Biochemist: The target is a DUF6916 domain-containing protein from Hahella.

Target sequence: MFTHDQFQSNQDKTFYATYDSSQPPLELTLVEVSDKKELGGGFESFSVIFKAGKDKGLMPQQTCAVKNDNCGAHDIFIVPVAEKDDCYLYESVFSYKVGN

Starting minibinder sequence: SSKELYEELKKAVKLLINAISILAKSKEDREEGEKILSEAVSVVLSYGINGSVPEEELEKAIRKIKDYIKRLVQ

A model of the two together, with the target as the first chain:
């Protein structure tokens, strides 16, 4: 699983989403990493925002493999959340249990 | 206002993603949640393209999310 520290260390770096093995990966730029937030019940959450150009169209919501040269590859759930003049924004939310 | 509801819907979408990950324990609950999410995202994107969406559509999407999460917490 990607960690909050891994995302913070890779702000503005490129991640690659592979959801169609017959096509080149979609290039995602990591543009935002939220602070961690406590949810109760021992759970914690944070979110990240990715930006992608429009030339390959909108990637629909899905779980797909995402990799970064520094962080490795993991399957993550990605959701399109905004359309801008020259890009789409995508969000992934990470939720996990923390212990004492 | 429509803008206030739009911001509320974006927050509800984040909560829904968390609820699907943490609270949906069956395949059926996950599939239901993902359908509600897809519909809500469609409304969010329509607002961004058109600058507005009928308040009824925003309220409906928000209500579906809240009702789903409430059922899962039970």
């Amino acid at each position: 699983m990607f960690t909050h520290d891994q995302f913070q260390s890779n702000q503005d770096k490129t991640f690659y989403a592979t959801y169609d093995s017959s096509q080149p990966p979609l290039e995602l730029t990591l543009v935002e990493v939220s602070d961690k937030k406590e949810l109760g019940g021992g759970f914690e959450s944070f979110s990240v925002i990715f930006k992608a150009g429009k030339d390959k169209g909108l990637m629909p919501q899905q779980t797909c493999a995402v990799k970064n040269d520094n962080c490795g590859a993991h399957d993550i759930f990605i959701v399109p959340v905004a359309e801008k003049d020259d890009c789409y924004l995508y969000e992934s939310v990470f939720s996990y249990k923390v212990g004492n | 206002s429509s803008k206030e509801l739009y911001e509320e819907l974006k927050k509800a979408v984040k909560l829904l993603i968390n609820a699907i990950s943490i609270l949906a324990k069956s395949k059926e609950d996950r599939e239901e949640g993902e359908k509600i999410l897809s519909e809500a995202v469609s409304v969010v994107l329509s607002y961004g393209i058109n600058g507005s969406v009928p308040e009824e559509e925003l309220e409906k999407a928000i209500r579906k999310i809240k009702d789903y999460i409430k059922r899962l917490v039970q």

Every structure and binding outcome here comes from computation, not experiment.

What does replacing I with W at binder position 17 do?

Structural biologist: Predicted binding is reduced, so the starting design remains the current lead. I17, on binder helix 1, rests against target V79 and V93. With tryptophan the binder cannot be placed reliably, which suggests the ring is too bulky there.

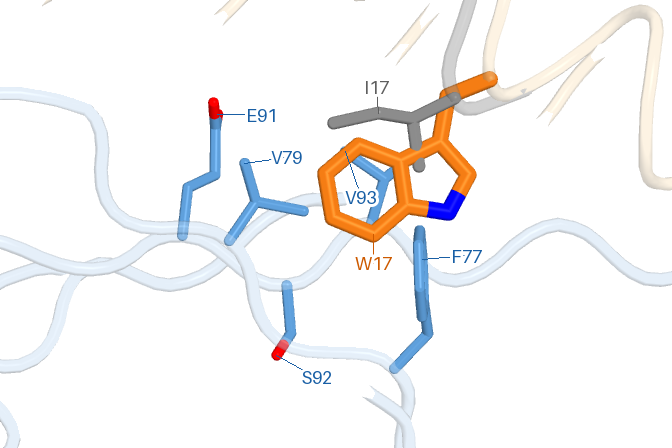
I to W at position 17 near target V79 and V93, with the old side chain gray, the new one orange and target residues blue. Only one of the repeated predictions is pictured each time, with dashes for its possible hydrogen bonds; the discussion ignores those that don't recur across predictions.

Biochemist: And S to Q at position 21?

Structural biologist: Computed binding goes up sharply, and this becomes the current lead. Serine only grazes target S95. Glutamine lies against S95 and hydrogen bonds to it, and also to the target backbone at V93 and S95. Its longer side chain probably carries a donor and an acceptor to a strand that serine can hardly reach.

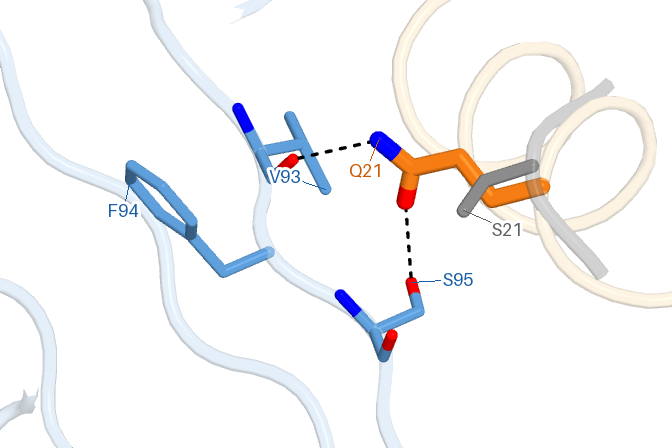
S to Q at position 21, beside target V93, F94 and S95.

Biochemist: What about Q to S at position 21 with L to I at position 58?

Structural biologist: The pair is predicted to be very harmful. Serine gives up glutamine's hydrogen bonds, while binder position 58, on helix 3, has no lasting target contact with either residue. Given the previous design, losing glutamine is probably explanation enough.

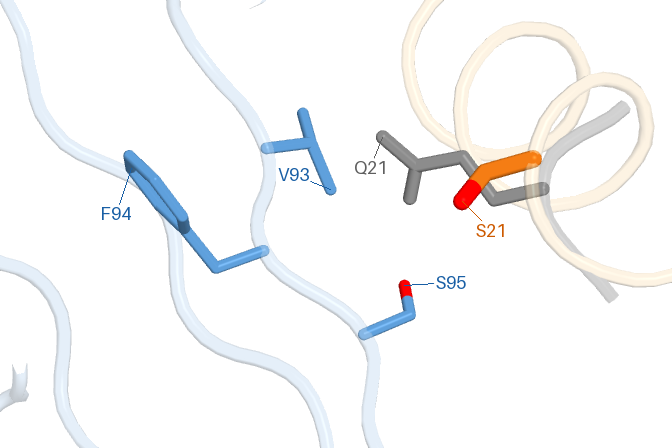
Q to S at position 21, beside target V93, F94 and S95.

Biochemist: How does L to Y at position 37 fare?

Structural biologist: It is predicted to impair binding severely. L37, on binder helix 2, nestles against target Q61 and F77, and the tyrosine design has no dependable bound arrangement. A longer, rigid ring with a polar tip may not fit leucine's space.

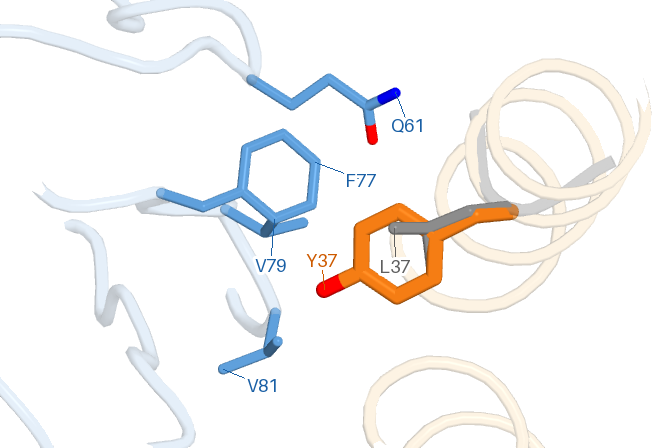
L to Y at position 37, near target Q61, F77 and V79.

Biochemist: And K to R at position 14?

Structural biologist: Computed binding goes down, so lysine stays. Both residues lie against target E91 and form a salt bridge with it, so the contacts don't explain the difference.

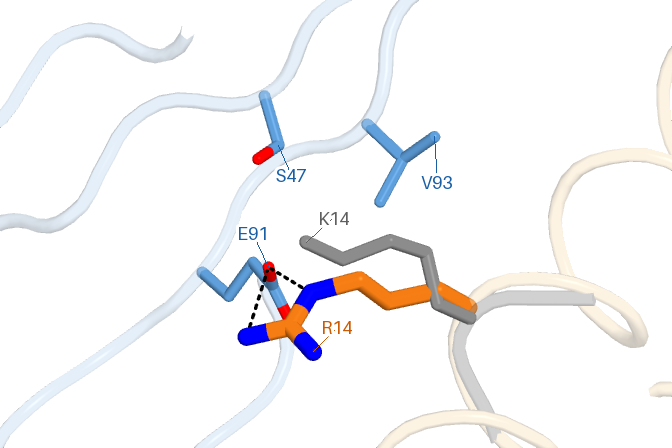
K to R at position 14, with target S47, E91 and V93.

Biochemist: What happens with E to K at position 34?

Structural biologist: That is predicted to be harmful. The backbone hydrogen bond with target Q61 survives the charge reversal. Elsewhere, binder I17 and L37 gain contact with target V79, but binder Q21 loses its packing against target S95 and its bond to that residue's backbone. The binder may shift at Q21's expense.

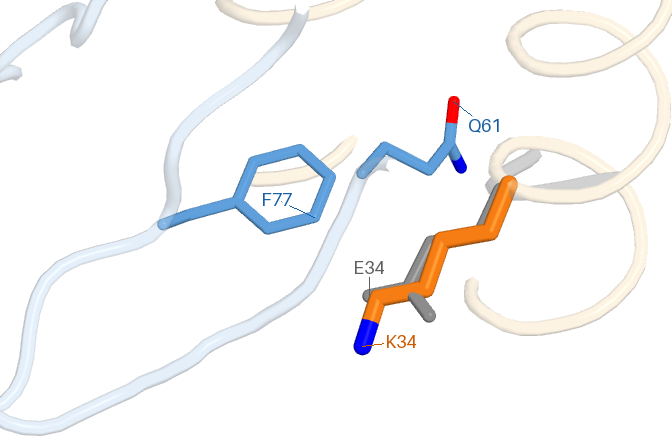
E to K at position 34, near target Q61 and F77.

Biochemist: How about Q to F at position 21?

Structural biologist: Predicted binding is greatly reduced. Phenylalanine meets target F77, but its ring cannot make glutamine's hydrogen bonds to target V93 and S95. The aromatic contact seems a poor substitute.

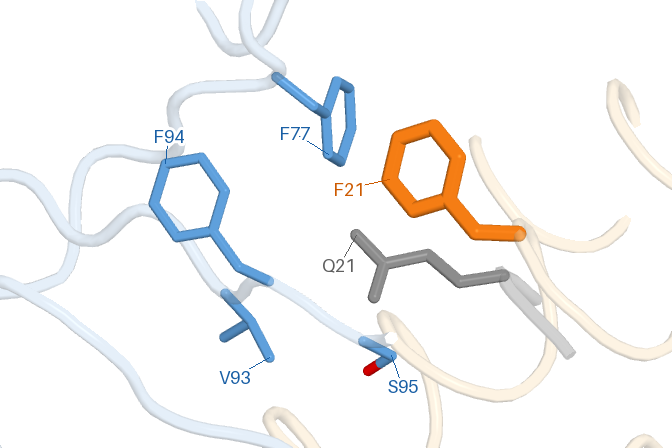
Q to F at position 21, with target F77, V93 and S95.

Biochemist: And Q to W at position 21?

Structural biologist: Computed binding falls steeply, so glutamine is kept. Where glutamine bonds to the target strand, tryptophan leaves the binder's placement uncertain. Presumably it is too large and cannot reproduce the amide's bonding pattern.

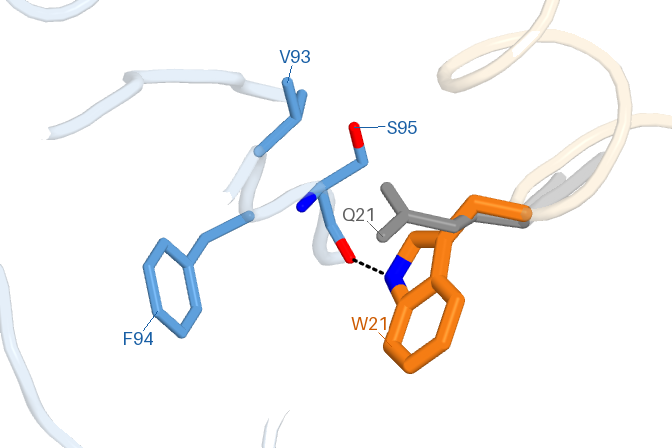
Q to W at position 21, beside target V93, F94 and S95.

Biochemist: What comes of I to A at position 17 plus L to N at position 45?

Structural biologist: Together they are predicted to impair binding greatly. In the current lead, I17 touches target V93, and L45 covers target P80, V81 and A82. This design yields no trustworthy complex. Both replacements remove nonpolar surface, a plausible cause, but their effects can't be separated.

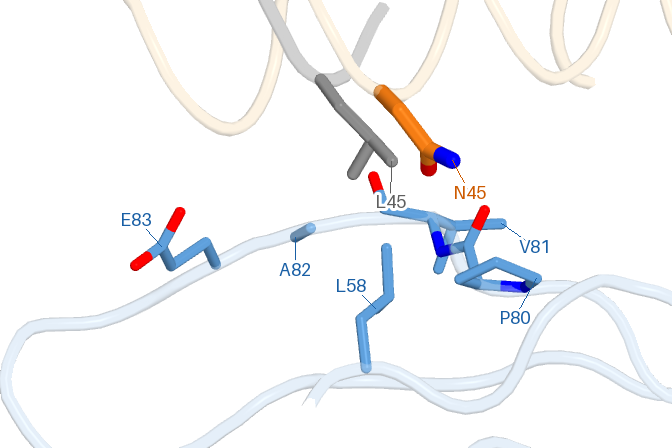
L to N at position 45, near target P80, V81 and A82.

Biochemist: And L to E at position 5 with A to K at position 24?

Structural biologist: Predicted binding is much reduced. Neither L5 on binder helix 1 nor A24 in a binder loop touches the target consistently, yet no convincing complex emerges. The contacts offer no explanation, though the new charges might disturb the binder's own fold.

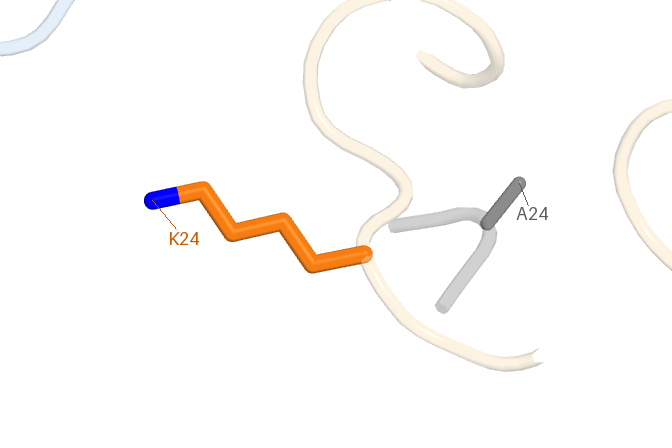
A to K at position 24, laid onto the current lead's pose, with no target residue close enough to draw.

Biochemist: What about N to T at position 18 with Q to S at position 21?

Structural biologist: This design is predicted to be very harmful to binding. Binder N18 touches target L39 and hydrogen bonds to target S45 and S95, whereas threonine only brushes target V93 and S95. Glutamine's bonds disappear too. Serine at 21 is costly by itself, so threonine's share is unclear.

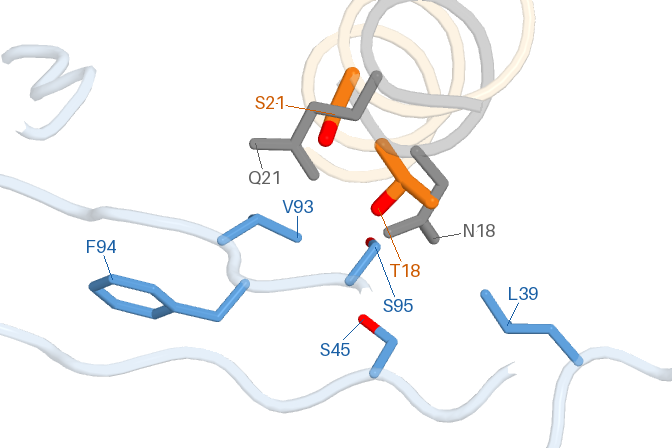
N to T at position 18 and Q to S at position 21, near target L39, S45, V93 and S95.

Biochemist: How does V to T at position 41 do?

Structural biologist: It is predicted to be helpful, and joins Q21 in the current lead. Valine sits against target P80, while the similarly shaped but more polar threonine just skims target V79 and P80. Binder L37 gains contact with V79, and binder L45 loses P80. Helix 2 may settle differently, but the contacts give no clear reason for the gain.

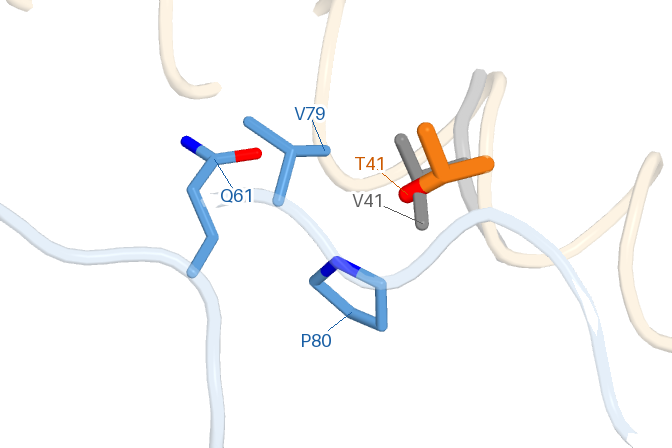
V to T at position 41, with target Q61, V79 and P80.

Biochemist: And I to A at position 17 with N to Y at position 18?

Structural biologist: Computed binding drops a long way. Binder I17 normally meets target V93, and N18 bonds to target S45 and S95, but with both replaced there is no reliable fit. Alanine may leave a gap, or tyrosine may crowd the interface; neither is tested alone.

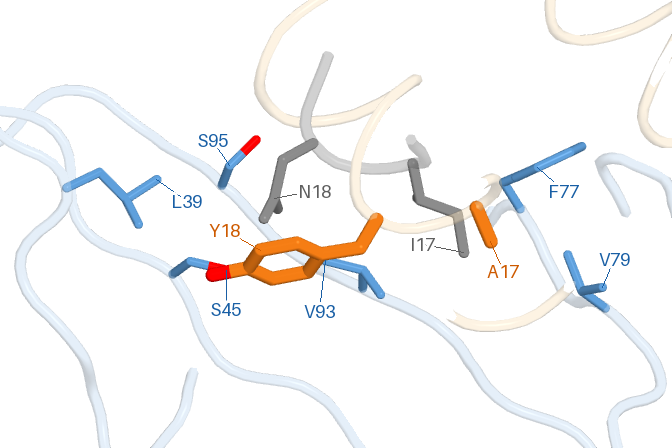
I to A at position 17 and N to Y at position 18, near target L39, S45, V93 and S95.

Biochemist: What about N to I at position 18 with L to I at position 45?

Structural biologist: Predicted binding is improved, and both pass into the current lead. Binder I18 keeps the contact with target L39 but gives up asparagine's hydrogen bonds. Binder I45 still touches target V81 and A82, trading target L58 for P80. Nonpolar packing against L39 may offset the lost bonds, although neither replacement can be credited alone.

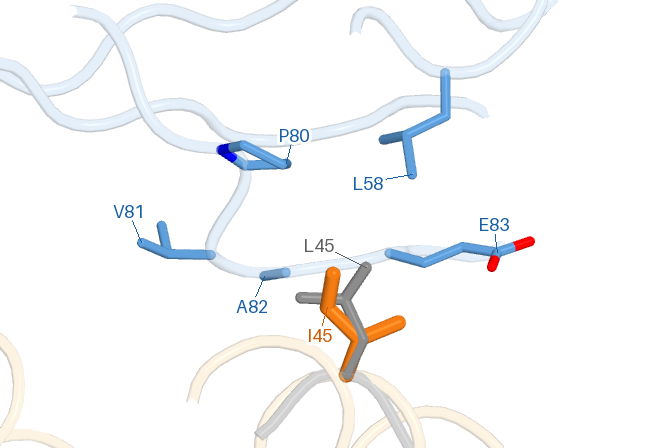
L to I at position 45, near target L58, P80, V81 and A82.

Biochemist: And I to L at position 45 with G to D at position 48?

Structural biologist: Computed binding goes up, making this the current lead. The restored leucine reaches target L58 and E83 as well as P80, V81 and A82. Glycine has no persistent target contact, whereas aspartate leans on target E83 and hydrogen bonds to its backbone. Binder I17 also regains target V79. A carboxylate can accept a bond from a backbone NH, which may be why it suits an acidic neighbor, but the gain belongs to the pair.

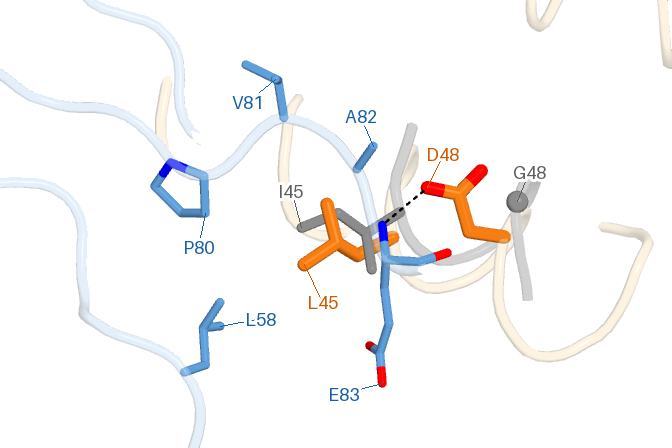
I to L at position 45 and G to D at position 48, with target L58 and P80 through E83.

Biochemist: How about I to F at position 17 with L to N at position 37?

Structural biologist: That is predicted to impair binding severely, so the current lead stands. Binder I17 rests on target V79 and V93, and binder L37 on target Q61, F77 and V79. After the replacements, the bound position is unresolved. Extra bulk at 17, polarity at 37 or both could spoil this largely nonpolar patch.

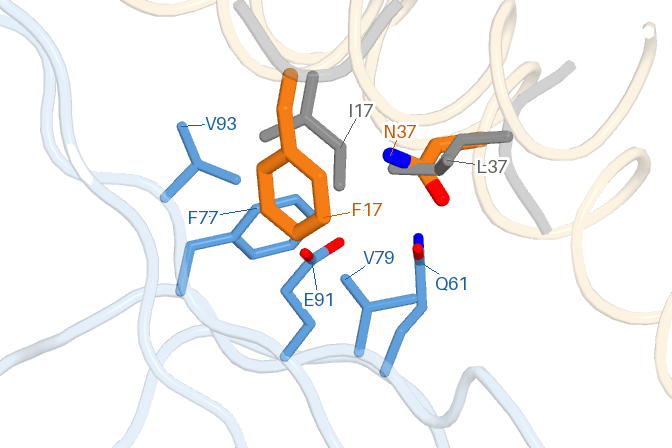
I to F at position 17 and L to N at position 37, near target Q61, F77, V79 and V93.

Biochemist: Which design ranks highest overall?

Structural biologist: The one carrying I18, Q21, T41 and D48, with leucine back at 45. Its predicted binding is far better than the starting design's, and its interface is modelled with confidence.

Its sequence is: SSKELYEELKKAVKLLIIAIQILAKSKEDREEGEKILSEATSVVLSYDINGSVPEEELEKAIRKIKDYIKRLVQ

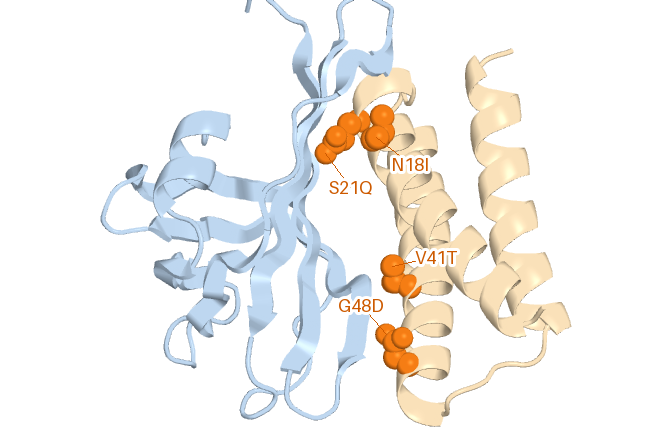
The whole final complex, with the target pale blue, the binder pale orange and side chains that differ from the start as orange spheres.

Biochemist: So what does this target want from a binder?

Structural biologist: The predictions favor aliphatic side chains against the target's strands, together with hydrogen bonds to their backbone. On binder helix 1, the clearest preference is glutamine at 21, bonding to target V93 and S95. Around it, lysine at 14 pairs with target E91, and isoleucines at 17, 18 and 22 meet target V93, L39 and F43 respectively.

On helix 2, they favor leucine at 37 against target F77 and V79, glutamate at 34 beside target Q61, and threonine over valine at 41. Leucine at 45 and aspartate at 48 together cover target P80 through E83. The choices at 18, 45 and 48 rest on paired replacements, so they are less certain.

They disfavor serine or aromatic rings at 21, tryptophan at 17, tyrosine at 37, arginine at 14 and lysine at 34. More tentatively, the paired designs argue against alanine or phenylalanine at 17, asparagine at 37 or 45, and introducing charges at 5 and 24 together.